Recognition of a bacterial response regulatory domain by a helical minibinder

The surface covered by the binder, on a bacterial response regulatory domain-containing protein, comprised a nonpolar helical face edged by acidic residues and a neighboring segment rich in proline. All structures and binding outcomes described here were computed, and none was measured experimentally.

Target sequence: MGQSKPIRPIAIVVEDDDIQREMLALMLEERNFDVLQCEDAETATLALKMRHPSLIITDINLVGKMDGVDLAYYAQQQSSNVRIIVISGHPLPRPLPPGAKFFTKPVYPAALLGEAAQ

Starting minibinder, 93 residues: NPGDSPEERRRRKAKSSLKYLLQQGIYFLMEASGGEIFSPEEAERLFAEADDIDGFLRKYDVPRIIEYLEGFPESKFARRYAELIRYFYDYLQ

The target's helical face presented I19, M23, L26 and M27, bordered by D17, E22 and E30, and the neighboring segment ran from P106 to A110. The binder met them with helices 1, 2 and 5. Each variant carried replacements in the binder and was compared with its parent, the best design up to that point.

1. Y20N with K76F was predicted to bind far worse. In the parent, Y20 lay against target Q20 and M23, while K76 touched target L26 and paired with E30. The replacements removed a packing ring and a complementary charge, but the variant could not be placed reliably, and neither could be blamed alone.

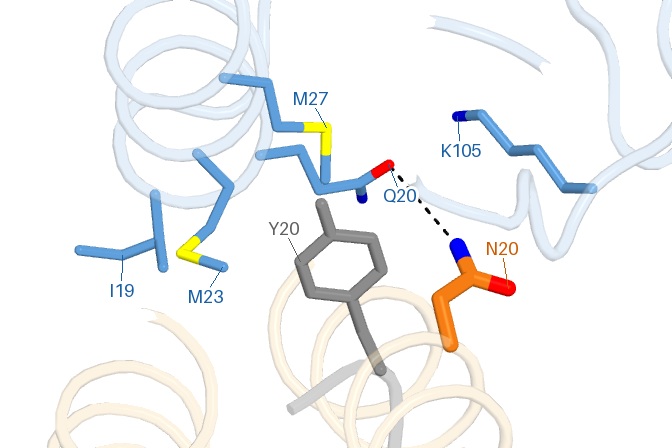
Y20N is shown near target I19, Q20 and M23, with the old side chain gray, the new one orange and target residues blue. The close-ups each come from a single predicted structure, whose polar contacts are dashed; the description keeps to bonds found in a majority of the models.

2. K13R underperformed in silico. The lysine, on helix 1, had formed a salt bridge with target D17. Arginine preserved the charge, so its larger, flatter end group may have fitted poorly, although no dependable model of the complex was available to show this.

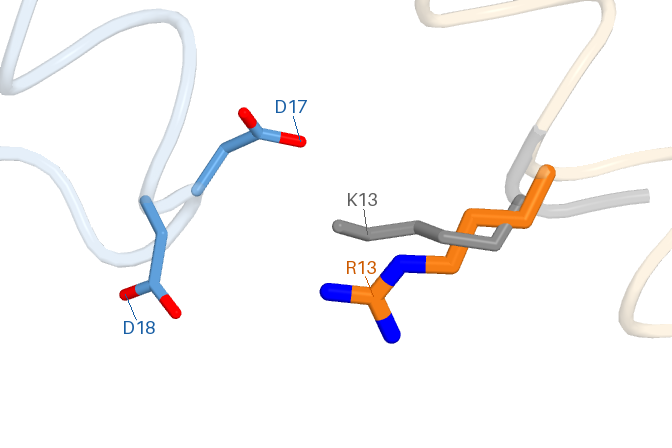
K13R is shown beside target D17 and D18.

3. L21F with R80E was strongly disfavored by the calculation. L21 had rested on target I19, and R80 had bridged to target E22 while lying across M23 and L26. The variant's position was uncertain, leaving charge repulsion and crowding by the phenyl ring as possible causes.

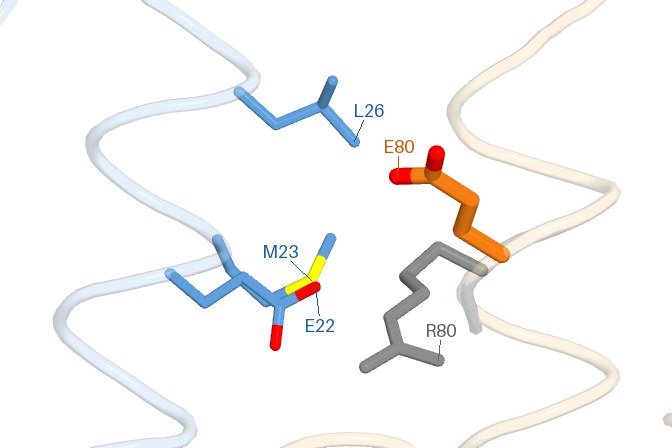
R80E, laid onto the parent's pose, is shown with target E22, M23 and L26.

4. Y27W left predicted binding about the same, and the parent was kept. The tyrosine on helix 1 had covered target Y108, P109 and A110, whereas tryptophan met only Y108 and P109. The larger ring appeared to be tolerated without offering any advantage.

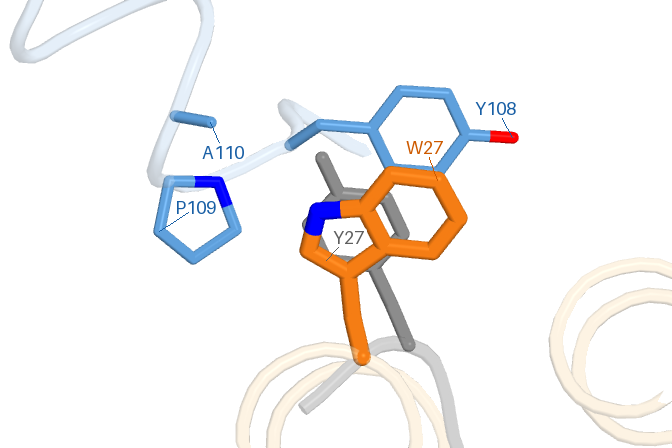
Y27W is shown against target Y108, P109 and A110.

5. E31D with F47V was expected to be a far stronger binder and became the parent. E31 had only grazed target A110, but the shorter D31 lay against target Y108 and hydrogen-bonded to it. On helix 2, V47 kept phenylalanine's contact with target P106 and gave up Y108, which binder M30 now reached. A better fit around this tyrosine probably explained the gain, though the two contributions were not separated.

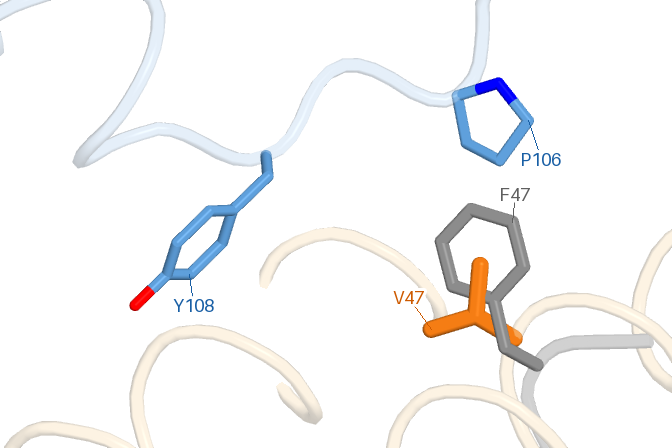
F47V is shown with target P106 and Y108.

6. Y20F with Q23S was predicted to bind worse. F20 retained the tyrosine's contacts with target I19, Q20 and M23, while the short S23 scarcely reached target P106, where glutamine had packed. Reduced coverage of the proline was a plausible cause, but loss of the tyrosine hydroxyl could also have mattered.

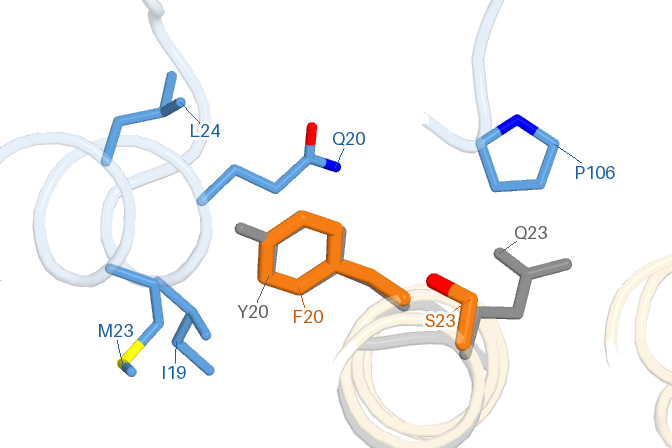
Y20F and Q23S are shown with target I19, Q20, M23 and P106.

7. The calculation disfavored D31V with R80K. Valine made no lasting contact in place of the hydrogen bond to target Y108, and lysine stayed on target M23 but lost the salt bridge to E22. Binder Y27 and M30 also parted from target P109 and Y108, respectively. Either lost polar interaction may have contributed.

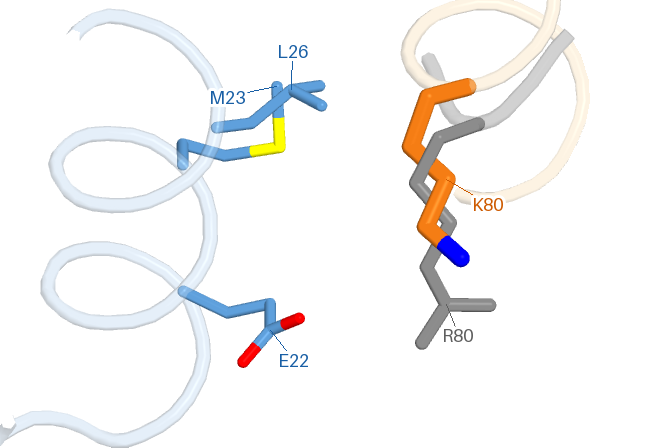
R80K is shown beside target E22, M23 and L26.

8. L84Y performed about as well as the parent in silico and was not retained. Like the leucine on helix 5, tyrosine touched target I19, and it added packing and a hydrogen bond to target E22. The contacts did not explain why these additions brought no benefit.

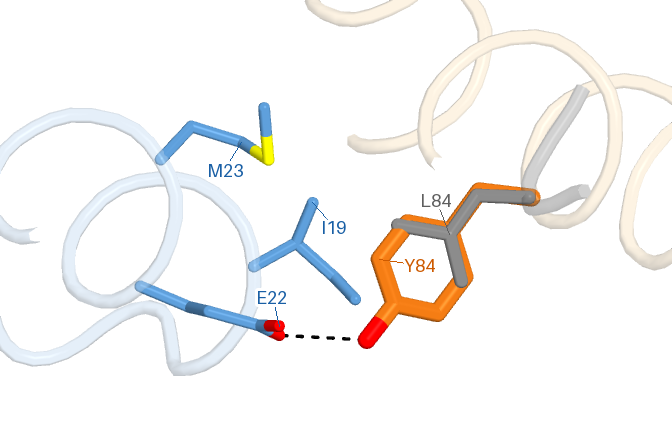
L84Y is shown near target I19, E22 and M23.

9. Y81I was predicted to bind better and was carried forward. Both side chains rested on target M23, and the differences lay around them. Binder L21 and F77 gained contact with M23, and binder R80 packed against target E22, although F77 ceased to pack against target E30. The smaller, branched residue may have let its neighbors close around the methionine.

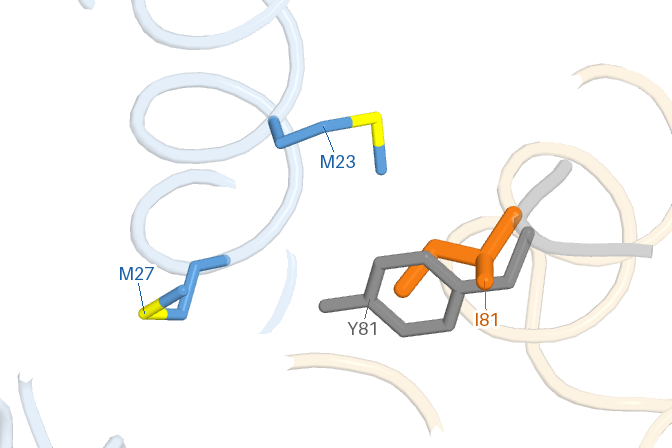
Y81I is shown with target M23 and M27.

10. F38Y with F77R outperformed the parent in silico and succeeded it. Binder position 38, in a loop, had no persistent target contact in either form. F77 had touched target M23 and M27, with a backbone hydrogen bond to E30, whereas R77 lay along target L26, M27 and E30 and formed a salt bridge with E30. Arginine's aliphatic stem and charged tip seemed suited to this boundary between nonpolar and acidic surface, though it was not tested without F38Y.

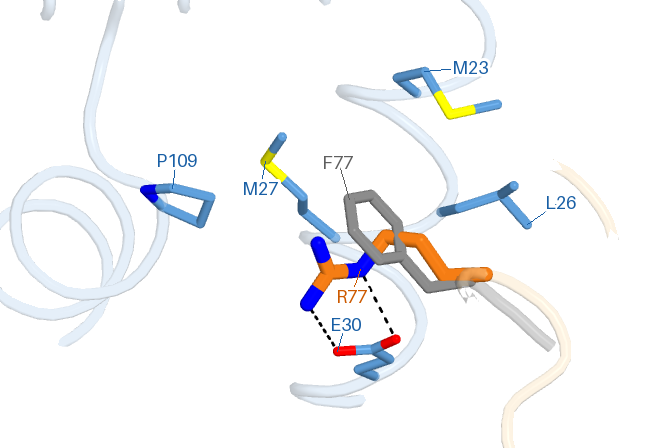
F77R is shown among target M23, L26, M27 and E30.

11. S75G made little difference to computed binding, so serine stayed. This loop residue had only brushed target E30, and glycine made no sustained contact, while binder L84 gained packing against target I19. The position appeared to be peripheral.

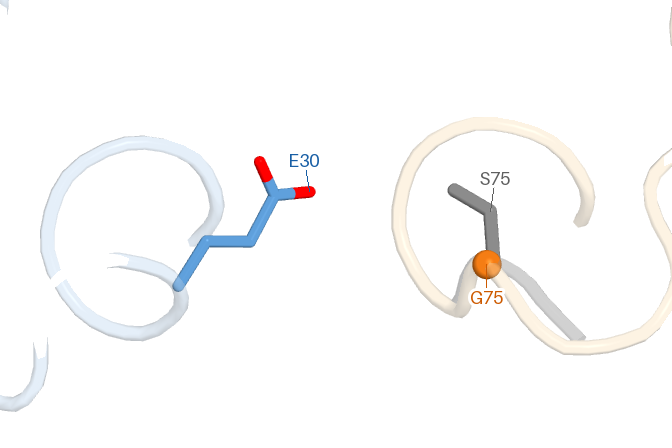
S75G is shown near target E30.

12. L21Q with K76Y was expected to be a far weaker binder. Q21 kept leucine's contact with target M23 but lost I19, while Y76 touched target L26 as lysine had. Binder Y20 also left target I19, and binder I81 left M23. A polar amide may have disrupted this nonpolar cluster, although a contribution from K76Y could not be excluded.

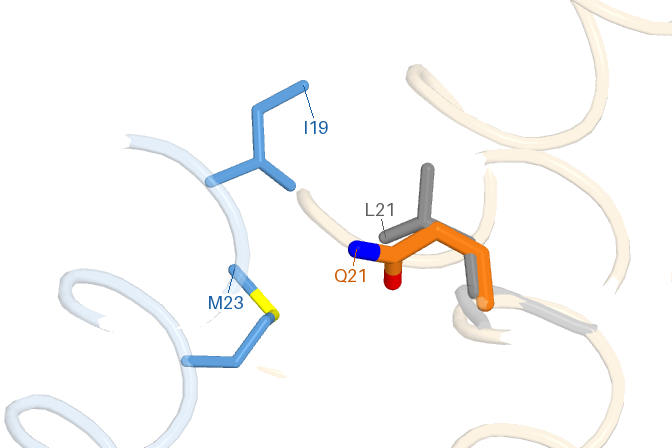
L21Q is shown with target I19 and M23.

13. R77E with L84M underperformed by a wide margin in silico. E77 still touched target M27 and made a backbone hydrogen bond to E30, but it lost L26 and put a negative charge near E30, its former salt-bridge partner. M84 packed against target I19 and M23, which leucine had only skimmed. Charge repulsion therefore seemed the likelier cause.

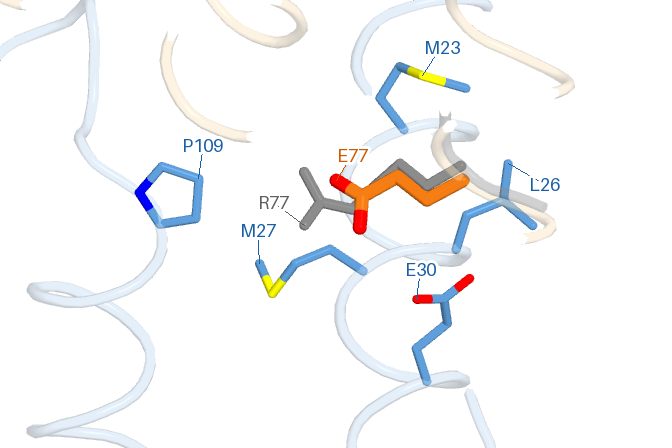
R77E is shown among target L26, M27 and E30.

14. Y27F with I81M was neither favored nor disfavored by the calculation, and the parent stood. F27 preserved the contacts with target V107, Y108 and P109, and M81 took isoleucine's place on target M23. The hydroxyl at binder position 27 thus appeared dispensable, and position 81 seemed to accept another nonaromatic, hydrophobic residue.

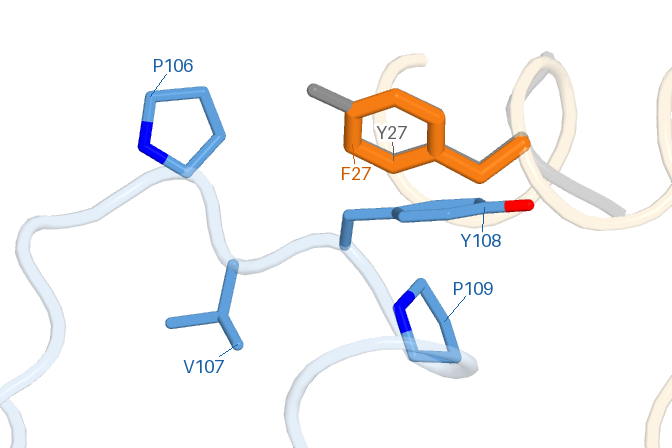
Y27F is shown against target V107, Y108 and P109.

15. Y27F with D31M was predicted to bind far worse. M31 touched target A110 instead of hydrogen-bonding to Y108, F27 lost target V107, and binder Q24 lost its hydrogen bond to the V107 backbone. Because Y27F had been tolerated in variant 14, removal of the aspartate was the more probable cause, in keeping with variant 7.

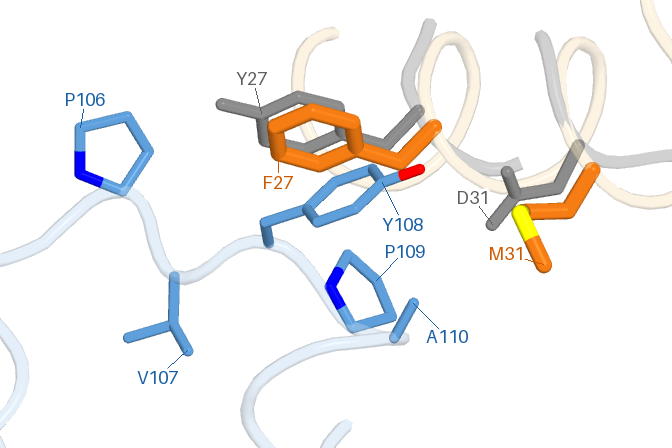
Y27F and D31M are shown along target P106 to A110.

16. The calculation strongly disfavored Q23F with Q24L. F23 extended glutamine's contact with target P106 to V107 and Y108, while L24 exchanged the hydrogen bond to the V107 backbone for packing against target M23 and P109. Binder Y20 lost target I19, binder Y27 lost V107 and P109, and binder R77 approached the like-charged target R31. The new nonpolar contacts apparently could not offset the missing hydrogen bond and disturbed neighbors.

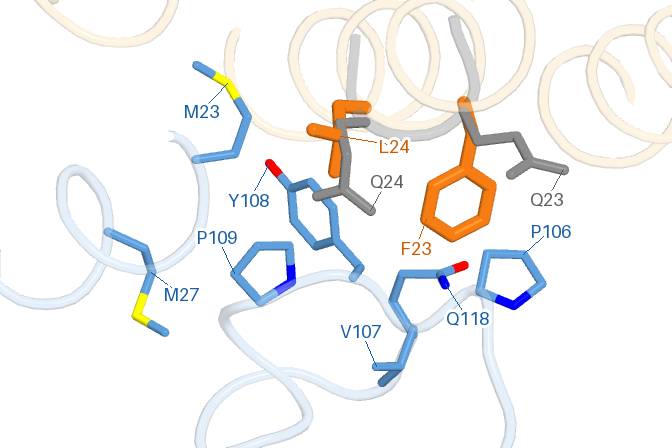
Q23F and Q24L are shown with target M23 and P106 to P109.

17. F88H was predicted to bind about as well as the parent and was not adopted. Phenylalanine had packed against target I19, which histidine only brushed, and binder L21 lost contact with target M23. These losses seemed to cost little, for reasons the contacts did not reveal.

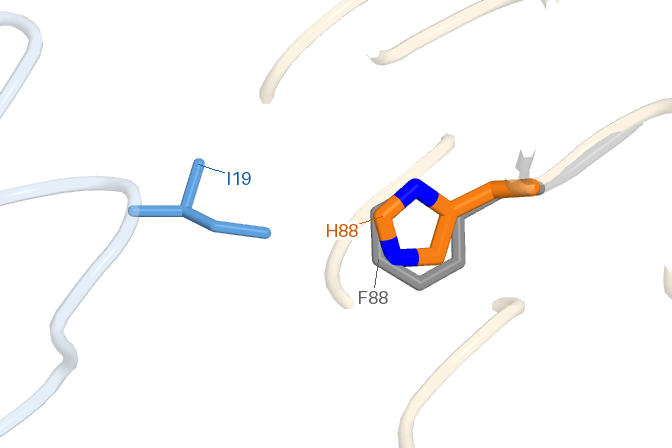
F88H is shown beside target I19.

The best design overall was variant 10, which carried E31D, F38Y, F47V, F77R and Y81I. Its interface was modelled with confidence, and it was expected to be a far stronger binder than the starting design.

Final sequence: NPGDSPEERRRRKAKSSLKYLLQQGIYFLMDASGGEIYSPEEAERLVAEADDIDGFLRKYDVPRIIEYLEGFPESKRARRIAELIRYFYDYLQ

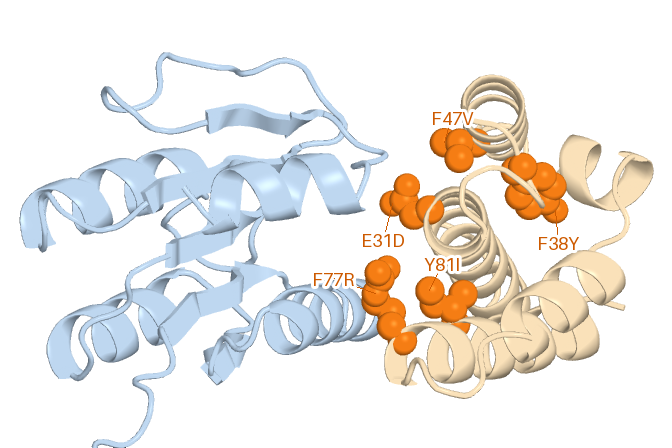
The final complex is shown with the target pale blue, the binder pale orange and side chains that differ from the start as orange spheres.

On the target's helical face, the predictions favored hydrophobic packing flanked by positive charges. Binder Y20 and L21 covered target I19 and M23, and isoleucine was preferred to tyrosine at binder position 81. Binder K13, R80 and R77 paired with target D17, E22 and E30, respectively. Along target P106 to P109, the favored arrangement combined an aromatic ring at binder position 27, packing by Q23, M30 and V47, and hydrogen bonds from Q24 to the target V107 backbone and from D31 to target Y108.

Binder positions 75, 84 and 88 each tolerated a replacement without predicted gain. Mostly on the evidence of paired replacements, the predictions argued against acidic residues at 77 or 80, polar amides at 20 or 21, and hydrophobic substitutes for Q24 or D31. Even exchanges between lysine and arginine, at 13 and 80, occurred only in disfavored variants.